The site centers on a glutamine near the end of a helix, a polar side chain that both chains of the antibody contact. Around it lie a histidine, several arginines and a glutamate, with small residues in the loop that follows. The target is a DUF742 domain-containing protein from Streptomyces, and the binder is an antibody Fv with a heavy-chain and a light-chain variable domain. Every structure here is computed, and so is every binding effect: nothing has been measured.

Target: MVRPYIRSGGRLAPSRPELRLETLVTSTARSTAGLDIEERTVVNLCRQSGALAVSEIAAHLEYDSTLVKILVSGLADSGHVNATTALPDHNLLERVLDGLRAL

Starting binder: VH: EVQLQQSGPELEKPGASVKISCKASGYTSTRAMVNWVKQSNGKSLEWIGNILVVSGRTSYNQKFKGRATLTVDKSSSTAYMQLKSLTSEDSAVYYCARTQLGDVIKEYWGQGTTLTVSS VL: DIQMTQSPASLSASVGETVTITCRASKNVDILLAWYQQKQGKSPQLLVYNADNLAEGVPSRFSGSGSGTQFSLKINSLQPEDFGSYYCQHTFRLPLTFGGGTKLEIK

Predicted starting complex, target first:
């Protein structure tokens, strides 16, 4: 099938397979010059809406979630977005706080 | 063609709340963002916030956060803006704008809702 | 917040003339600049998005240009329906701030 290959910019799988539907995506200040239409659409949506989950991007744009993971992976690699899995650093913070309390 | 109809003019007292509606008709997609804009003195435009129709996710101008609440009812294709703790400085015309995202940006504006806050 | 400064604040011109309105951002907004037209007593309408893309249905006599912090809207061969107010807005990051507007009046 040629359409998915063309729409993904020639990518068949995400460069960051660890991306999840709940991974939060935020845009950076990097120029969107040179991005194709799908890439620019993702970045601009994040700029106007703040952080968005991969699932929210897919739902709003009516893109397959696999396509969104491919796009976000490439955009993260090129520095146009930050993609951070919702990190329960809450656990790390609690361990640090517990350590401080033990002093 | 999409048309947005806003609720009619409002006259309120300081401290009250108001809820303005923005009903879309003829639209073909829920892939939309609704922005709310305040126009003061027929001139100055201020962005209040926006809402993604599909997910209900909102973003607010900090100036209005805590006082403005944006919601959407997908079944009736109606967006709402509630503004509470009104002062005379809230007297303005309020617009909704619905943007359909895609290869070509399509954006539709409501007719505006005049709010007058007087003691 | 990114401030948007428009100039001129007002402009008088005749039908058939060409005018240019400018917008300056206090910080780099890339190409993420929109232009709006508001006719007397009406709501704003999108003219240009992403600096130089005409919205659907906008006549080709309108053109946008610029990037970074300096942007222009040019209107060739003014028509009677072009008189009104014009606003720029960046869409680079929240909040999405507008310029102060330019009122275009018939001479």

Residues are numbered sequentially along each chain. The central glutamine is target Q48. In the starting model, heavy-chain M33 and light-chain T91 and L94 lie against it, while the side chain of heavy-chain N50 hydrogen-bonds to its backbone. Each trial below is compared with the best design so far.

## Trial 1: heavy-chain S59R

Basically, S59R pushes predicted binding downward, by a plain margin. Heavy-chain S59 sits in CDR-H2, where its side chain hydrogen-bonds to the backbone of target S49. With arginine the complex is no longer modelled with confidence, so no new contacts can be read. Arginine is much longer than serine and probably fits poorly here. The starting design stays the best.

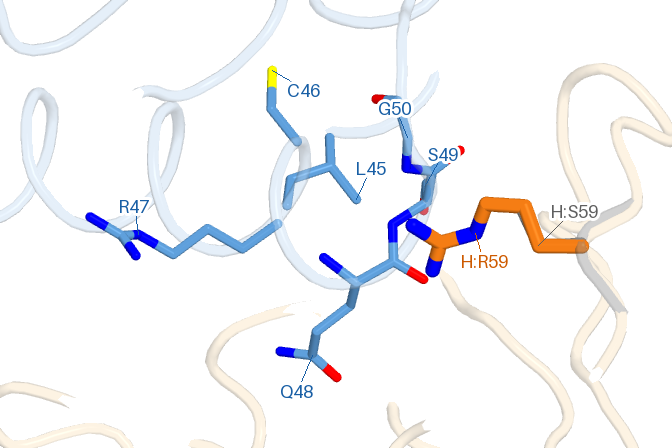
Heavy-chain S59R near target L45, R47, Q48, S49 and G50, with the old side chain gray, the new one orange and the target blue, the variant laid onto the earlier design's pose. Each close-up shows one of several predicted models, with close polar atoms joined by dashes; only those that persist from model to model count as bonds in the text.

## Trial 2: heavy-chain S55N

Binding is evaluated computationally for S55N, which is predicted to hurt it plainly. Heavy-chain S55, also in CDR-H2, only grazes target E56. The asparagine version gives no reliable placement. Both side chains are polar, so the larger size of asparagine may be the problem, though such a slight starting contact explains little. The best design so far is unchanged.

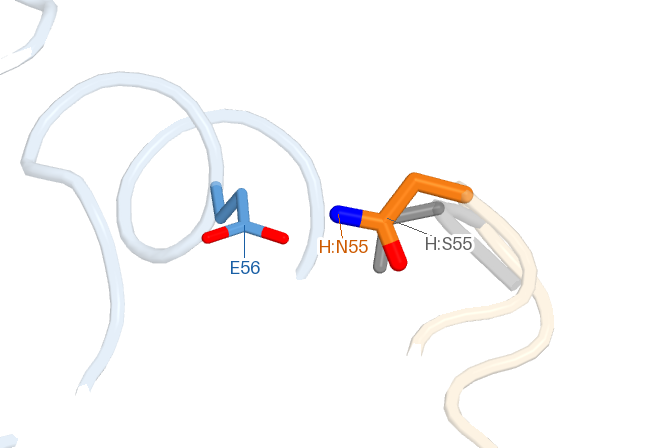
Heavy-chain S55N beside target E56, the variant laid onto the earlier design's pose.

## Trial 3: heavy-chain A32S + V54R

Against the best design so far, A32S + V54R is predicted to leave a much poorer binder. Heavy-chain A32, in CDR-H1, has a marginal contact with target H60; V54, in CDR-H2, rests against target A59. Neither new side chain has a trustworthy modelled position. Replacing nonpolar valine with long, charged arginine beside an alanine is a plausible cause, but the pair is not separated here. Neither mutation is kept.

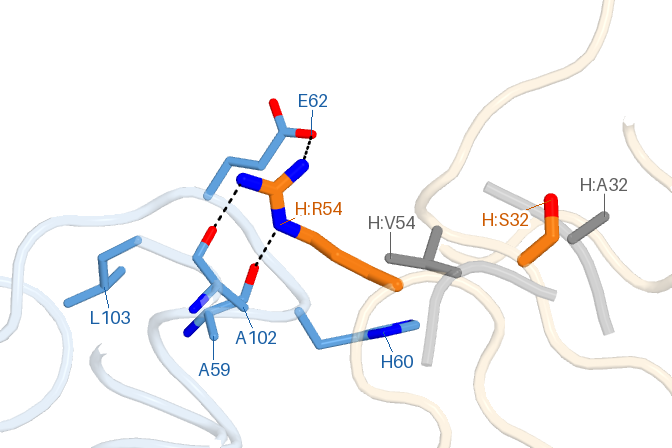
Heavy-chain V54R and A32S near target A59, H60, E62, A102 and L103.

## Trial 4: light-chain L94I

Basically, L94I pushes predicted binding sharply downward. Light-chain L94, in CDR-L3, lies against target Q48. Isoleucine is just as nonpolar, yet the complex loses its confident placement. Its different branching may fit less well, but the contacts alone do not account for so large a drop. Leucine stays.

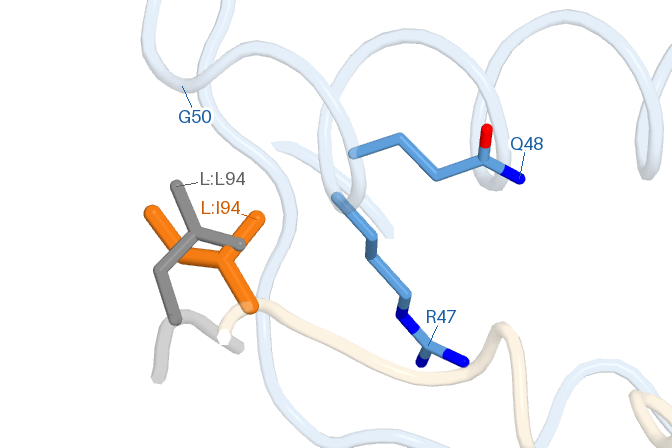
Light-chain L94I near target R47, Q48 and G50.

## Trial 5: light-chain L96F

Binding is evaluated computationally for L96F, which is predicted to hurt it plainly. Light-chain L96, in CDR-L3, makes only a light contact with target Q48. Phenylalanine leaves the model without a dependable interface. The bulk of the ring may be hard to accommodate, though the old contact is too slight to prove much. Leucine stays here too.

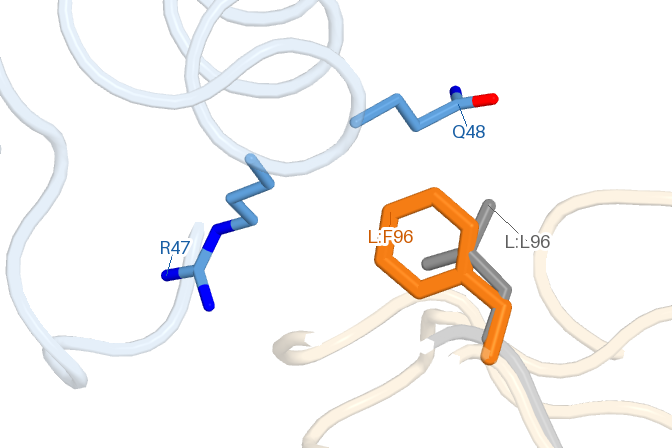
Light-chain L96F near target R47 and Q48, the variant laid onto the earlier design's pose.

## Trial 6: heavy-chain A32S + L101F

Against the best design so far, A32S + L101F is predicted to leave a much better binder. Heavy-chain L101, in CDR-H3, covers target H60; F101 covers target L45, Q48 and H60. S32 still makes only a marginal contact with H60. Elsewhere, heavy-chain S55 now hydrogen-bonds to target E56 and sits against E56 and R95, while the R31 side chain loses its hydrogen bond to the backbone of L61. The wider reach of the aromatic ring probably helps, but the two mutations are not tested apart. Both carry forward.

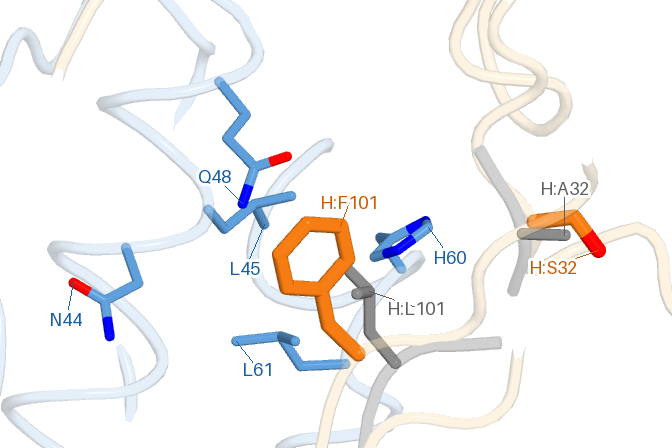
Heavy-chain L101F and A32S near target N44, L45, Q48, H60 and L61, the old binder laid onto the new pose.

## Trial 7: heavy-chain S59D

Basically, S59D pushes predicted binding upward, by a plain margin. Where S59 hydrogen-bonds to the backbone of target S49, D59 hydrogen-bonds to S49, rests against it, and also reaches the backbone of G50. Nearby, heavy-chain V54 gains contact with target H60, R57 with G50, and D103 with I37, though R57 gives up a hydrogen bond to the backbone of S49. Aspartate is short and strongly polar, which seems to suit this loop better than the long arginine of Trial 1. S59D carries forward.

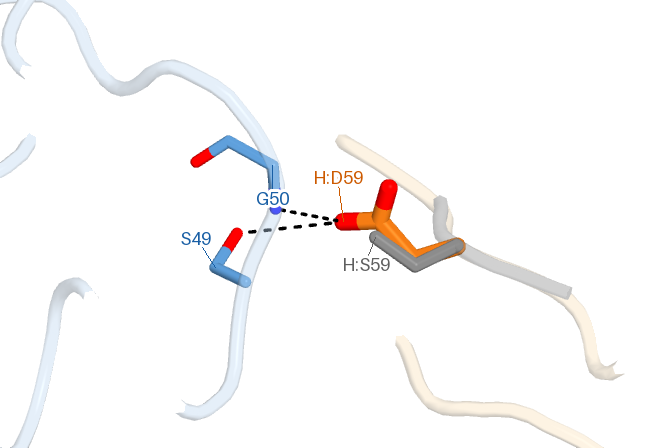
Heavy-chain S59D near target S49 and G50.

## Trial 8: heavy-chain S29Y + F101Y

Binding is evaluated computationally for S29Y + F101Y, which is predicted neither to help nor to hurt it. Heavy-chain S29, in CDR-H1, has no steady target contact, and neither does Y29. Y101 keeps its contact with target L45 and Q48 and adds a hydrogen bond to Q48, but loses H60. Light-chain T91 trades its side-chain contact with Q48 for a backbone hydrogen bond. The new hydrogen bond may offset the lost contact with H60. The best design so far keeps S29 and F101.

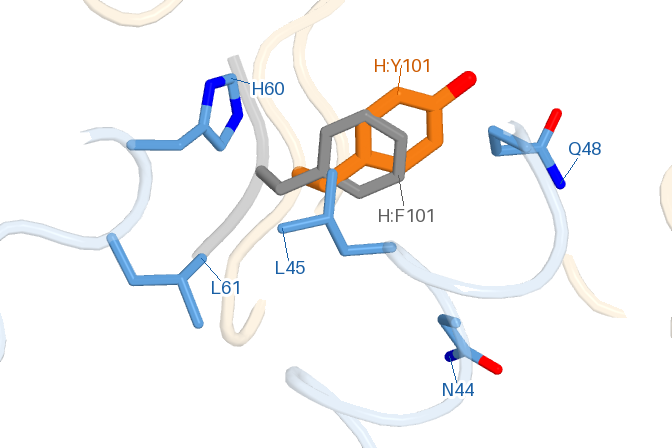
Heavy-chain F101Y near target N44, L45, Q48, H60 and L61.

## Trial 9: light-chain L32N

Against the best design so far, L32N is predicted to leave a better binder, by a plain margin. Light-chain L32, in CDR-L1, lies against target R47; N32 hydrogen-bonds to target N44 and R47 instead. Neighboring light-chain D30 gains a salt bridge with R47, while light-chain F92 loses a backbone hydrogen bond to R47 and heavy-chain D59 no longer rests against S49. A polar side chain probably suits these polar and charged neighbors better than leucine does. L32N carries forward.

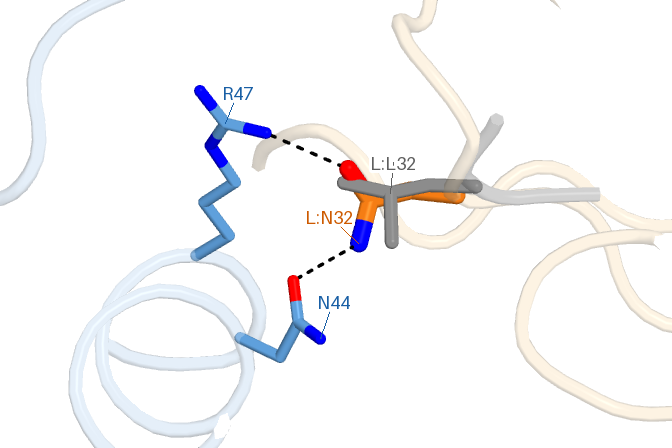
Light-chain L32N near target N44 and R47.

## Trial 10: heavy-chain R31G

Basically, R31G pushes predicted binding nowhere. Heavy-chain R31, in CDR-H1, forms a salt bridge with target E62, lies against H60 and E62, and hydrogen-bonds through its side chain to the backbone of A59. Glycine keeps only faint contact with these residues. Heavy-chain S29 picks up a hydrogen bond to E62, which may make up part of the loss, while V54 loses contact with A102. The best design so far keeps R31.

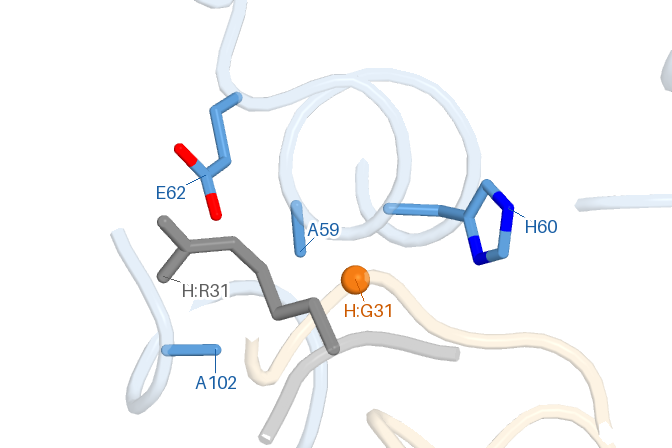
Heavy-chain R31G near target A59, H60, E62 and A102.

## Trial 11: heavy-chain S55H + F101Y

Binding is evaluated computationally for S55H + F101Y, which is predicted to hurt it badly. Heavy-chain S55 hydrogen-bonds to target E56 and touches E56 and R95. F101 covers L45, Q48 and H60, with a backbone hydrogen bond to H60. In the new model neither position can be read with confidence. F101Y costs nothing overall in Trial 8, so the bulkier histidine is the likelier suspect, but this pair does not isolate it. Neither mutation is kept.

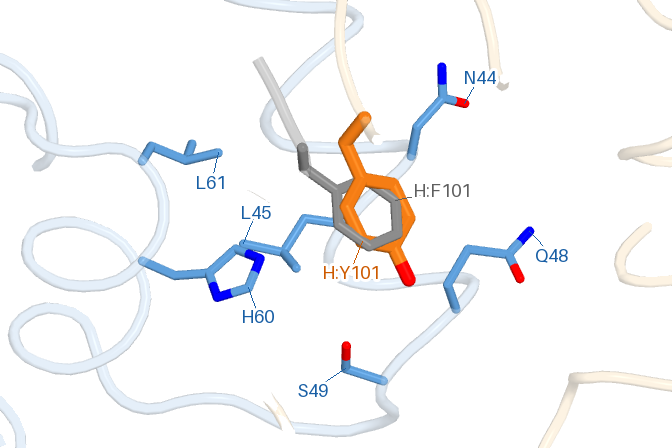
Heavy-chain F101Y near target N44, L45, Q48, S49, H60 and L61.

## Trial 12: light-chain D30Q + T91L

Against the best design so far, D30Q + T91L is predicted to leave a much poorer binder. Light-chain D30 hydrogen-bonds to target S31 and T32, including the T32 backbone, and pairs its charge with R47. T91, in CDR-L3, rests against Q48. No reliable interface remains in the model. Losing the negative charge opposite R47 may contribute, but T91L changes at the same time. Both original residues stay.

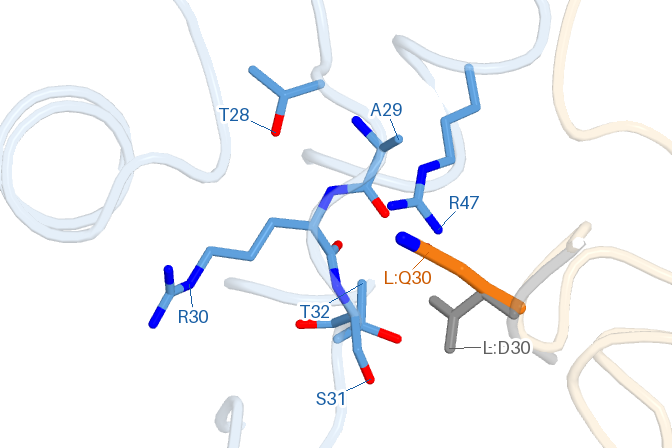
Light-chain D30Q near target T28, A29, R30, S31, T32 and R47, the variant laid onto the earlier design's pose.

## Trial 13: light-chain D30S

Basically, D30S pushes predicted binding sharply downward. This time position 30 changes alone. Serine is polar but uncharged, so it cannot keep D30's salt bridge with target R47, and the model no longer places the complex confidently. The missing charge is a reasonable explanation. Aspartate stays.

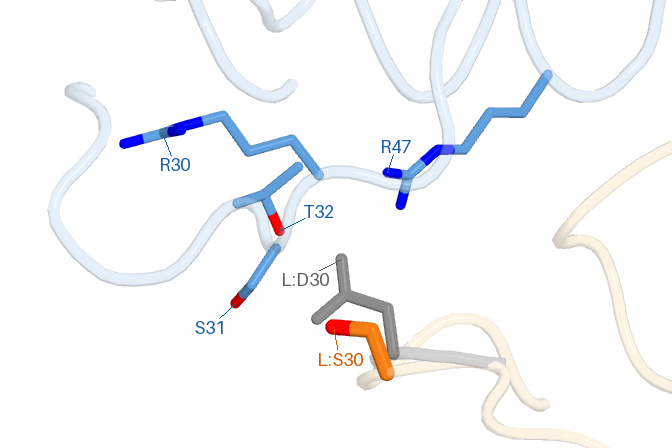
Light-chain D30S near target R30, S31, T32 and R47, the variant laid onto the earlier design's pose.

## Trial 14: heavy-chain R31K

Binding is evaluated computationally for R31K, which is predicted neither to help nor to hurt it. K31 still lies against target H60 and E62, but the salt bridge with E62 and the hydrogen bond to the A59 backbone are absent. As with glycine in Trial 10, losing them has no clear predicted cost, so this edge of the interface seems tolerant. R31 stays.

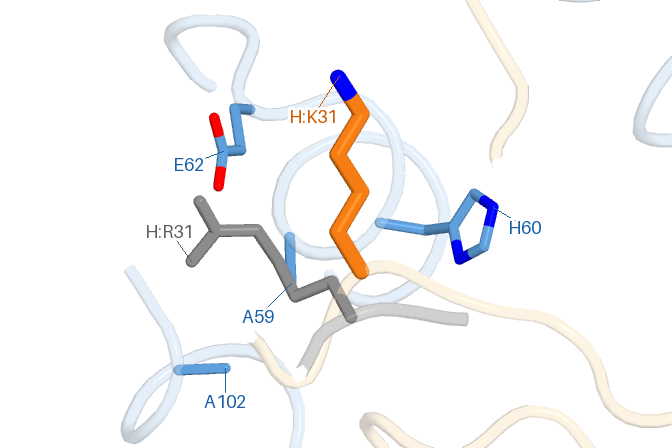
Heavy-chain R31K near target A59, H60, E62 and A102.

## Trial 15: heavy-chain L52D

Against the best design so far, L52D is predicted to leave a much poorer binder. Heavy-chain L52, in CDR-H2, lies against target H60. With aspartate the interface is no longer modelled reliably. A charged side chain cannot replace leucine's nonpolar surface, which probably explains the loss. Leucine stays.

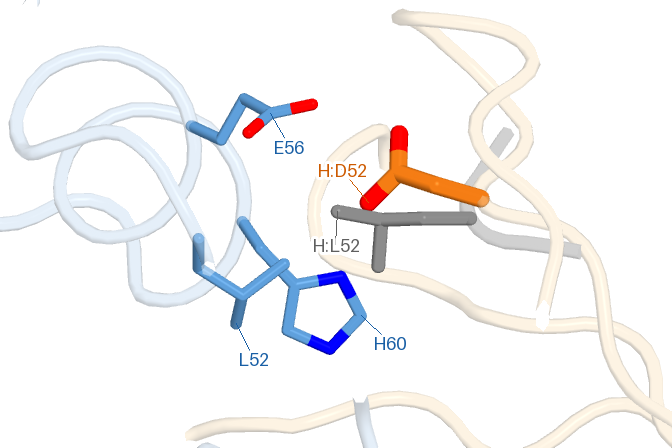
Heavy-chain L52D near target L52, E56 and H60, the variant laid onto the earlier design's pose.

## Trial 16: heavy-chain S55N

Basically, S55N pushes predicted binding downward, by a plain margin, now on the improved background. N55 keeps the hydrogen bond to target E56 but touches D98 rather than E56 and R95. Heavy-chain R57 gains contact with target L52 but loses its hydrogen bond to S49 and its contact with R95; D59 also loses its hydrogen bond to S49. The larger side chain may disturb its neighbors. Serine stays.

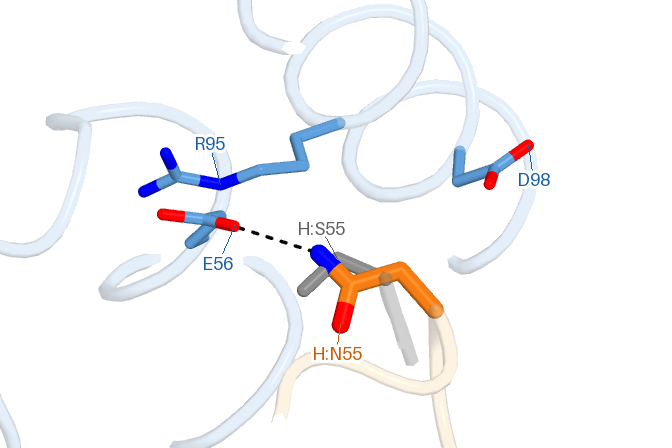
Heavy-chain S55N near target E56, R95 and D98.

## Trial 17: light-chain D30E

Binding is evaluated computationally for D30E, which is predicted to hurt it badly. E30 still touches target S31, but the hydrogen bonds to S31 and T32 and the salt bridge with R47 are gone. Light-chain N32 loses its hydrogen bond to N44, and heavy-chain R57 loses contact with S49 and R95. Glutamate has the same charge and a longer side chain, so charge alone seems insufficient; length appears to matter too. Aspartate stays.

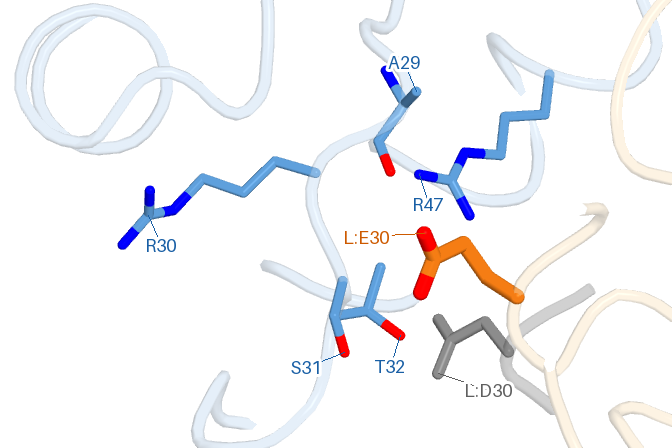
Light-chain D30E near target A29, R30, S31, T32 and R47.

## What this target wants from a binder

The overall best is the design from Trial 9, carrying heavy-chain A32S, L101F and S59D and light-chain L32N. It is predicted to bind far better than the starting design.

Final binder: VH: EVQLQQSGPELEKPGASVKISCKASGYTSTRSMVNWVKQSNGKSLEWIGNILVVSGRTDYNQKFKGRATLTVDKSSSTAYMQLKSLTSEDSAVYYCARTQFGDVIKEYWGQGTTLTVSS VL: DIQMTQSPASLSASVGETVTITCRASKNVDINLAWYQQKQGKSPQLLVYNADNLAEGVPSRFSGSGSGTQFSLKINSLQPEDFGSYYCQHTFRLPLTFGGGTKLEIK

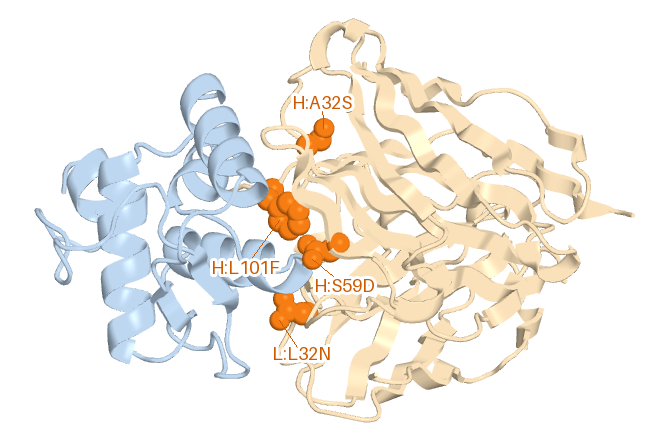
The whole final complex, with the target pale blue, the binder pale orange and the side chains that differ from the start as orange spheres.

The predictions favor a binder that surrounds target Q48 with nonpolar and aromatic side chains and meets the polar residues around it with short, well-matched polar ones. At heavy-chain 101, a broad aromatic ring suits L45, Q48 and H60, although its gain arrives together with A32S. Tyrosine looks comparable there, but is only tested in pairs. Heavy-chain 52 wants a nonpolar leucine against H60, not an acid. Valine at 54 suits A59; arginine there is doubtful, having been tried only alongside A32S.

Near target S49 and G50, heavy-chain 59 favors short, acidic aspartate over serine, and long arginine is best avoided. Heavy-chain 55 favors small serine beside E56: asparagine loses on both backgrounds, and histidine fares badly in a pair.

On the light chain, position 30 is the most exacting. Aspartate meets S31, T32 and R47, and neither serine nor glutamate replaces it. Asparagine at 32 suits N44 and R47 better than leucine. Leucines at 94 and 96 are best left alone, even where the contacts do not show why. Heavy-chain 31 offers more freedom, since arginine, lysine and glycine are predicted to perform about equally.